# Mutations in a minibinder against bacterial XisI protein

Target sequence: MDKLLKYKTLVKEVLASYARQGAVEPDSKEHLETQLLFDDTNLHYQVLRIGWQGIQNTFSVIFHIDIKDGKIWVQRNISDYDIIGDLEAKGIPKEDIVLAFYSPKMRPYTGYAEA

Starting binder sequence: MSLEEQLKELAEDYEKFVSDLEKAAEAGSSLETIALGSLKSKQRISRKHFPIPGVFEILVEALEEFVDEQEKKEAAAAQ

Predicted starting complex, target first:
Amino acid sequence: MDKLLKYKTLVKEVLASYARQGAVEPDSKEHLETQLLFDDTNLHYQVLRIGWQGIQNTFSVIFHIDIKDGKIWVQRNISDYDIIGDLEAKGIPKEDIVLAFYSPKMRPYTGYAEA
Amino acid sequence: MSLEEQLKELAEDYEKFVSDLEKAAEAGSSLETIALGSLKSKQRISRKHFPIPGVFEILVEALEEFVDEQEKKEAAAAQ
């Protein structure tokens, strides 16, 4: 399996697994849903939570991951899930992971790829 | 909890987050340790205050301002 195909597969797998754990059943009293937005053409992968709990609106990107230049760019993770640790456990090396939610100046402090 | 009370609690969590960065630096932790060590706190605070938007990003900005201030202090001490 080539590297790009491997990374696309692994990223979609971990995001889909997260979404299944947090899914709200359609007949729930909560009107929230979890959406997977996977663009295999431009290599953008998101998990969103969208909807209403009473008068409280939710429209939130929980995860955003890009695959760029043979690396996984973690743009957003506002969950408790250690997606970075899980990606490493699946064999993705630190030099192929960018903590993109940090500025370029901050990334040298992380021990992950700068770009 | 009312929105006002939620925002006050968020402000308290932000202040504690910054205070914890300062304590770690005073205890001799490296900037690498502080940056990586604070990630779980940012995620926890962000989840606690869900669905308030921008909480994680505000905490990242606080960390990056803190690191910038520490670098300036180190540069000044080296003169």

All structures here are computed rather than measured, as is every verdict on whether a mutation helps, harms or preserves binding.

## P51->N

The loop mutation P51->N is expected to reduce affinity relative to the starting design. Proline rests against target Q56 and T58, whereas asparagine keeps only Q56. Binder Q43 gains hydrogen bonds to target N77 and contact with I78, but these apparently do not make up for the lost packing or for proline's rigidity. The starting design is kept.

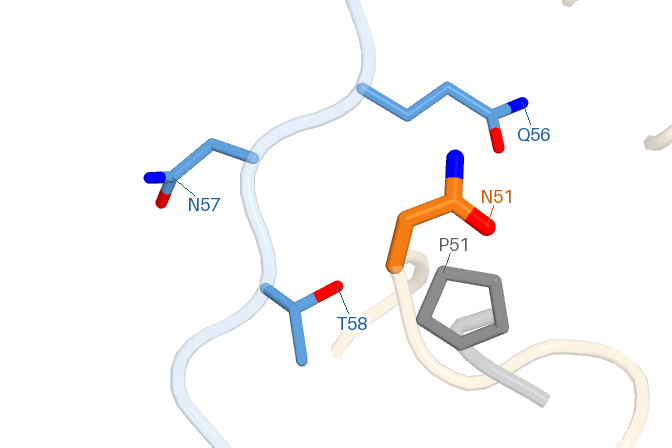
P51->N, with the old side chain in gray, the new one in orange, and target Q56, N57 and T58 in blue. In every panel, a dashed line is a polar contact in that particular model; the description keeps to bonds found in a majority of the models.

## A11->E/A35->L/P51->N

The variant A11->E/A35->L/P51->N is expected to be a stronger binder than the starting design. In binder helix 2, L35 retains alanine's backbone hydrogen bond to target Y102 and adds side-chain packing against Y102, M106 and Y109, a surface well suited to leucine. E11, in helix 1, makes no lasting target contact, and N51 again reaches only target Q56.

Elsewhere, binder Q43 and S46 pick up contacts around target I78, while E32 leaves target Y109, L36 leaves target T110, and R47 loses its salt bridge to target D80. Leucine is the likeliest source of the gain, although this variant alone cannot establish that. All three mutations are carried forward in the best design so far.

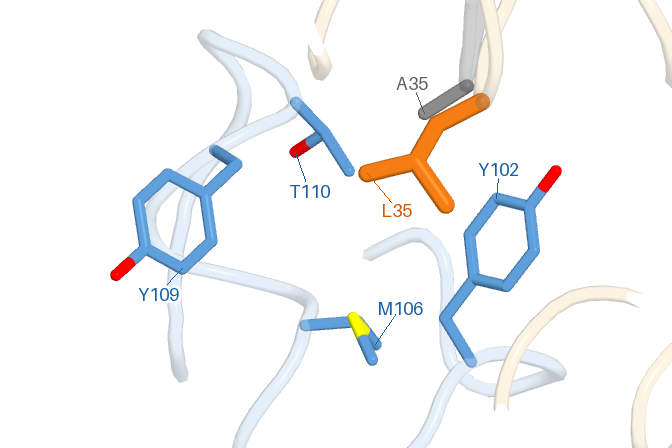
A35->L beside target Y102, M106, Y109 and T110.

## K42->A/E64->V/E71->Q

Computed binding goes down sharply with K42->A/E64->V/E71->Q. The binder cannot be placed reliably on the target, so only the former contacts can be described. K42, in helix 2, lies against target Y102 and hydrogen-bonds to it. E64, in helix 3, hydrogen-bonds to the backbone and side chain of target S103 and touches M106. Binder E71 only grazes target K105.

Alanine and valine cannot supply those side-chain hydrogen bonds, which may explain the result, but the three effects cannot be separated. None of the mutations is kept.

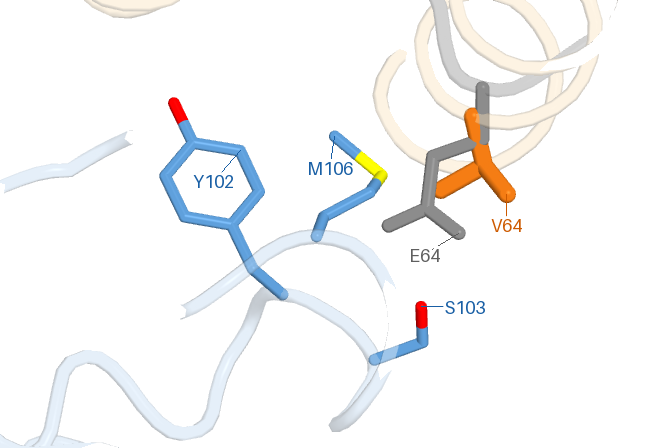
E64->V with target Y102, S103 and M106.

## E71->D

With E71->D, computed binding is essentially unchanged. Shortening this helix 3 side chain preserves its negative charge but removes its glancing contact with target K105, suggesting that the contact contributes little. The best design so far retains E71.

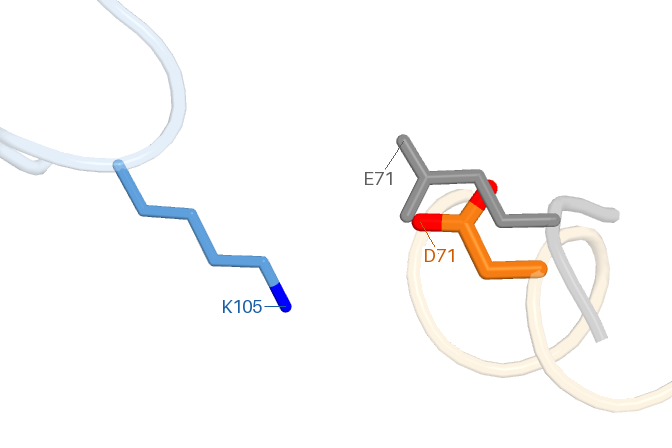
E71->D and target K105.

## L36->H/F56->L/L63->F

Together, L36->H/F56->L/L63->F are expected to reduce affinity greatly. In helix 2, position 36 trades packing on target Y112 for contact with T110 and a hydrogen bond to its backbone. In helix 3, F56 spans target I78 and F101, but the smaller leucine reaches only I78. Binder F63 keeps the contact with target Y102 and adds M106.

Binder L35 is also disturbed, gaining target T110 but losing M106 and the backbone hydrogen bond to Y102. Either this shift or the missing aromatic contact with F101 could be costly, and no single mutation can be blamed. The variant is set aside.

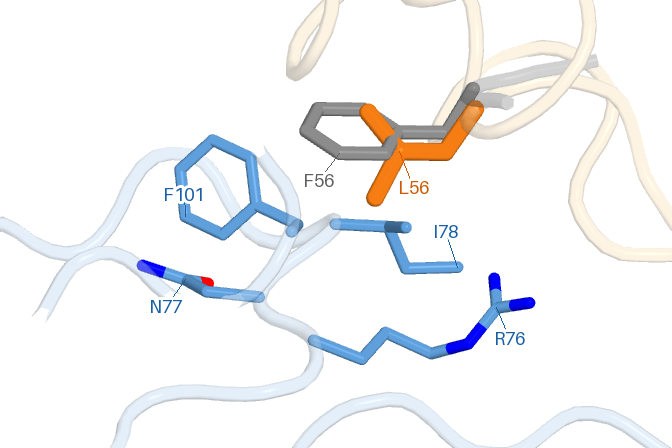
F56->L near target R76, N77, I78 and F101.

## S29->I

The S29->I variant is expected to be a weaker binder. Neither side chain at this loop position stays in contact with the target. Nearby, binder E32 replaces L31 against target Y109, while L36 gains target T110 and the more distant F50 gains target Q56. These changes do not clearly explain the result, though a bulky, branched residue may suit the loop less well than serine. S29 stays.

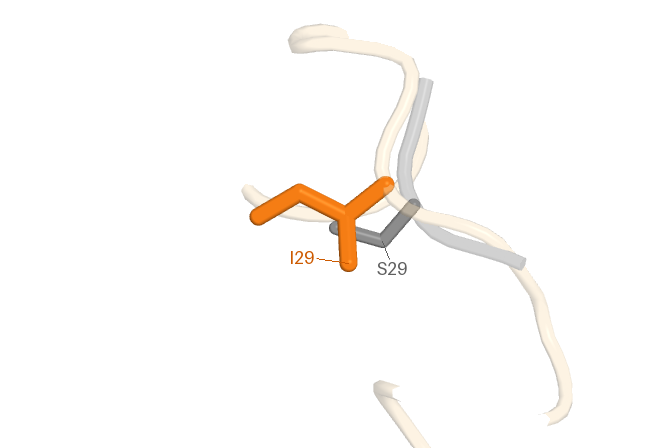
S29->I, with no target residue near enough to be drawn.

## L35->N/F56->H/D68->S

Combining L35->N/F56->H/D68->S sends computed binding far down. No dependable bound arrangement emerges for this variant. In the best design so far, L35 packs against target Y102, M106 and Y109, F56 covers target I78 and F101, and D68 in helix 3 forms a salt bridge with target K105. Making two hydrophobic contact residues more polar while removing a charge pair plausibly weakens several parts of the interface at once. All three mutations are dropped.

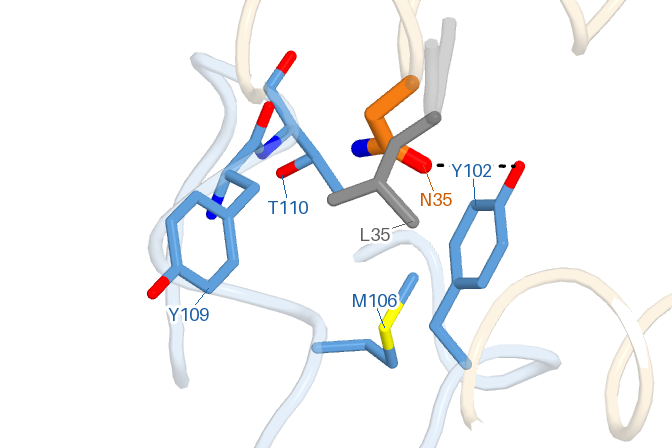
L35->N with target Y102, M106, Y109 and T110.

## E57->Y

E57->Y, in helix 3, is expected to reduce affinity. Glutamate forms a salt bridge with target R76, whereas tyrosine hydrogen-bonds to the backbone of target Q75 and leans on F101. Binder E32, F50 and E71 also gain contacts, yet the charge pair appears to be worth more than all these additions. E57 is retained.

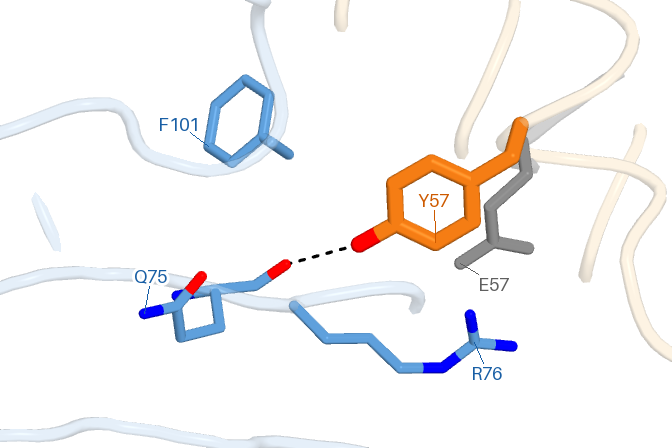
E57->Y beside target Q75, R76 and F101.

## V67->D

A much weaker binder is expected from V67->D. This helix 3 valine sits against target M106. Aspartate still touches M106 and adds a salt bridge to target K105, but a carboxylate is a poor partner for methionine, and the cost of stripping away its water may exceed the gain from the new pair. Farther off, binder R47 loses its hydrogen bond to the target I78 backbone, and N51 leaves target Q56. The design keeps V67.

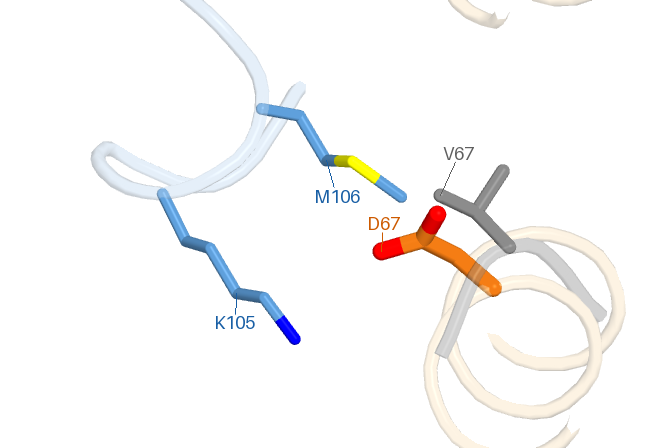
V67->D next to target K105 and M106.

## Q43->N

Computed binding goes down with Q43->N in helix 2. Glutamine lies against target I78 and hydrogen-bonds to the backbone of N77. Asparagine keeps the packing but loses the bond, probably because its amide sits on a chain one carbon shorter. Binder K42 also disengages from target Y102, and new contacts from binder L39, F56 and E71 do not appear to compensate. The mutation is not adopted.

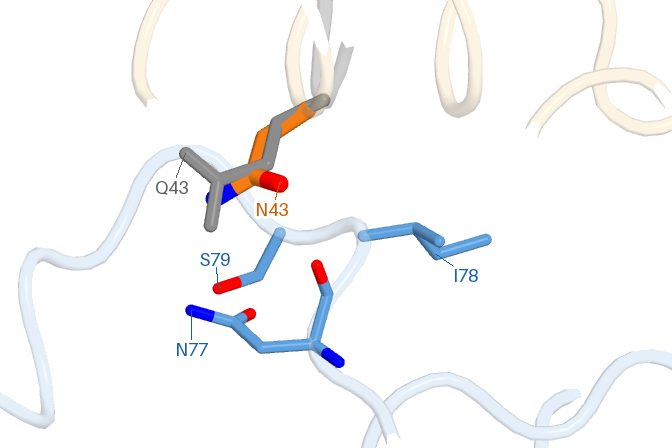
Q43->N alongside target N77, I78 and S79.

## L31->V/L39->A/F56->Q

The variant L31->V/L39->A/F56->Q is expected to be a far weaker binder. In helix 2, V31 preserves the contact with target Y109, but A39 no longer reaches target F101. Glutamine at binder position 56 also loses F101 while staying on I78. The target's phenyl ring thus loses both hydrophobic partners, a plausible cause, although the mutations are not tested separately.

New hydrogen bonds form elsewhere, but those from binder L35 and K42 to target Y102, and from Q43 to target N77, disappear. The best design so far is unchanged.

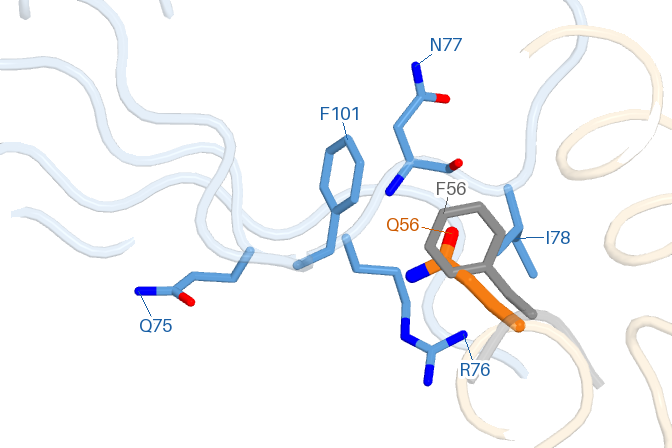
Binder F56->Q with target Q75, R76, N77, I78 and F101.

## L35->A

The reversion L35->A is expected to reduce affinity substantially. Alanine keeps the backbone hydrogen bond to target Y102 but gives up the packing against Y102, M106 and Y109, and several other contacts shift. Because binder E11 and N51 remain, this variant isolates position 35. It supports the inference that leucine drives the earlier gain by filling a hydrophobic site too large for a methyl group. L35 stays.

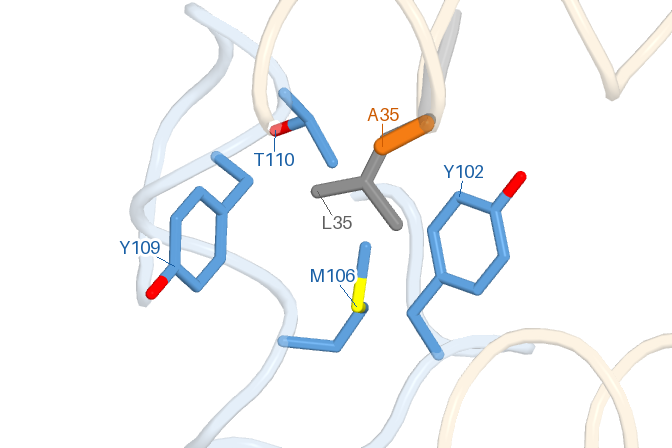
L35->A beside target Y102, M106, Y109 and T110.

## K42->T

With K42->T, computed binding goes down steeply. Lysine's long chain lies against target Y102 and also provides a hydrogen bond, while threonine makes no persistent target contact. It is probably too short, and its branching is less favorable in a helix. Binder E32 and E71 gain contacts with target Y109, but R47 and N51 lose packing at the other end of the interface. K42 is kept.

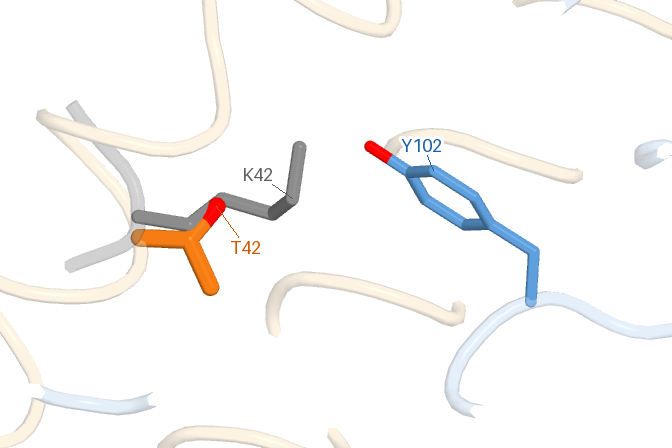
K42->T and target Y102.

## E71->L

E71->L is expected to enhance affinity. Where glutamate only brushes target K105, leucine packs against target Y109. A nonpolar side chain on the tyrosine ring seems to use this helix 3 position better than a loosely placed charge, even though binder L35 loses contact with target M106. The variant becomes the best design so far.

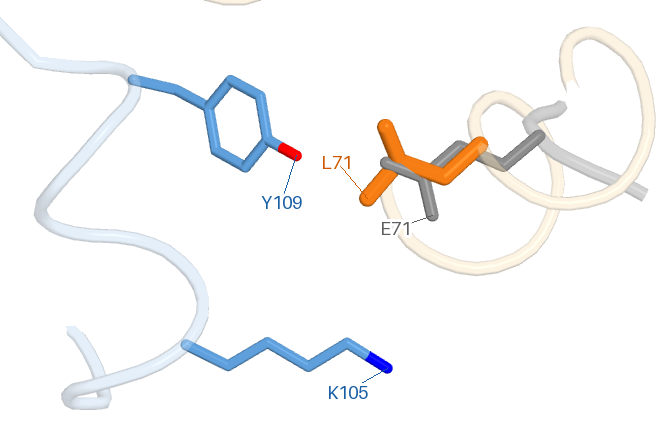
E71->L with target K105 and Y109.

## F50->L

Computed binding goes up with the loop mutation F50->L. In the best design so far, phenylalanine contacts only target T58, whereas leucine reaches R49, T58 and S60 on the target's strands. The smaller, branched side chain may settle onto this surface more easily than a flat ring. L50 is carried forward.

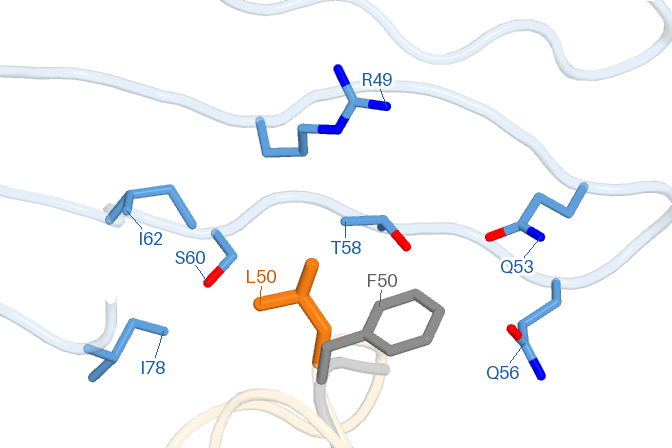
F50->L among target residues including R49, T58 and S60.

## L71->G

The L71->G variant is expected to be a weaker binder. Glycine has no side chain, so the packing against target Y109 vanishes, with no other contacts changing. This supports a role for that packing, although glycine may also loosen helix 3. L71 is retained.

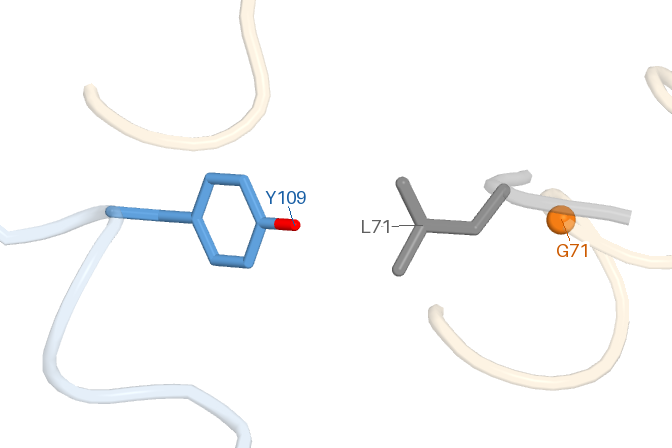
L71->G near target Y109.

## V60->M

V60->M, in helix 3, is expected to reduce affinity. Methionine keeps valine's contact with target Y102 and extends to F101. However, binder K42 loses its hydrogen bond to Y102 and binder L63 no longer packs there, even as binder E32 and L36 gain contacts. The longer side chain may crowd its neighbors around the tyrosine. V60 stays.

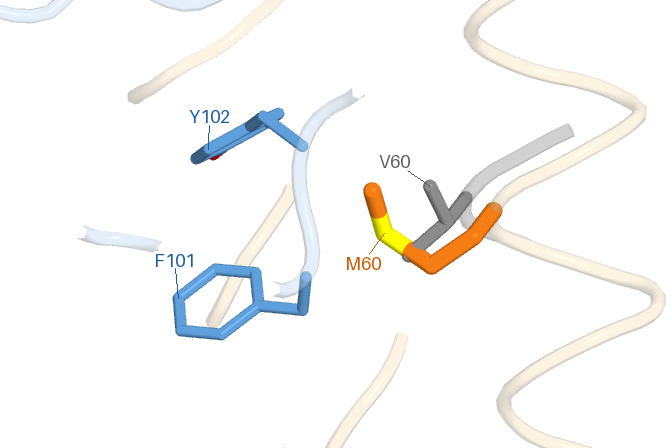
V60->M beside target F101 and Y102.

## L71->V

Computed binding holds about level with L71->V. Valine, like leucine, rests on target Y109, suggesting that hydrophobic contact matters more here than exact side-chain length. With no clear gain, the design keeps L71.

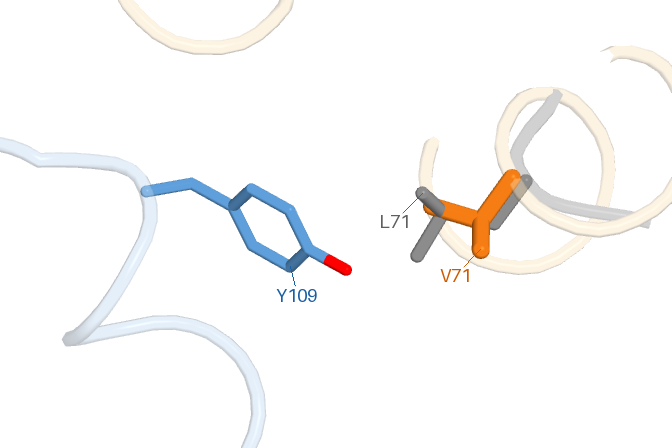
L71->V and target Y109.

## The final design and what XisI wants from a binder

The overall best design carries A11->E/A35->L/F50->L/P51->N/E71->L. It is expected to be a much stronger binder than the starting design, and its interface is predicted with confidence.

Final binder sequence: MSLEEQLKELEEDYEKFVSDLEKAAEAGSSLETILLGSLKSKQRISRKHLNIPGVFEILVEALEEFVDEQLKKEAAAAQ

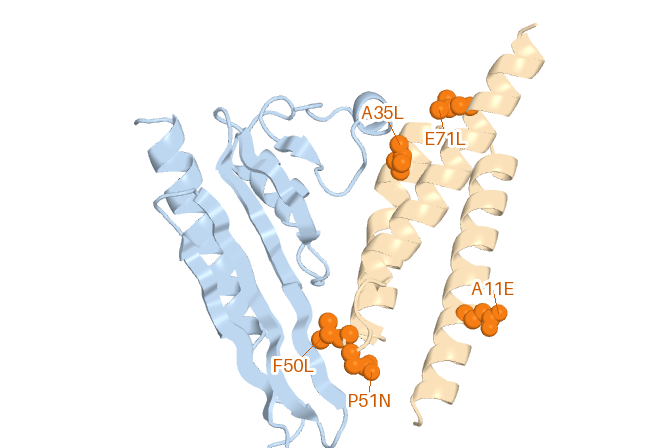
The final complex, with the target in pale blue, the binder in pale orange, and side chains that differ from the start as orange spheres.

The predictions favor hydrophobic coverage of target F101, Y102, M106 and Y109 by binder helices 2 and 3. The clearest preferences are for leucine over alanine at binder position 35, valine over aspartate at 67, and leucine or valine at 71. Binder L39 and F56 cover target F101 and appear worth keeping, although that evidence comes only from combined mutations. Fit seems to matter more than bulk, since valine is preferred to methionine at 60, and leucine to phenylalanine at 50.

Around this packing, the predictions favor polar side chains with suitable reach and charge: binder K42 for target Y102, Q43 for the target N77 backbone, and E57 for target R76. Binder E64 and D68 pair with target S103 and K105, respectively, but neither is tested alone. E11 and N51 are carried along in the binder without a demonstrated benefit, and P51->N by itself lowers computed binding.

The changes to avoid, on these predictions, are shortening binder K42 or Q43, placing a charge at 67, stripping the side chain from 71, and putting isoleucine in the loop at 29. Added contacts are also a poor trade when they cost the salt bridge to target R76 or the hydrogen bonds to target Y102.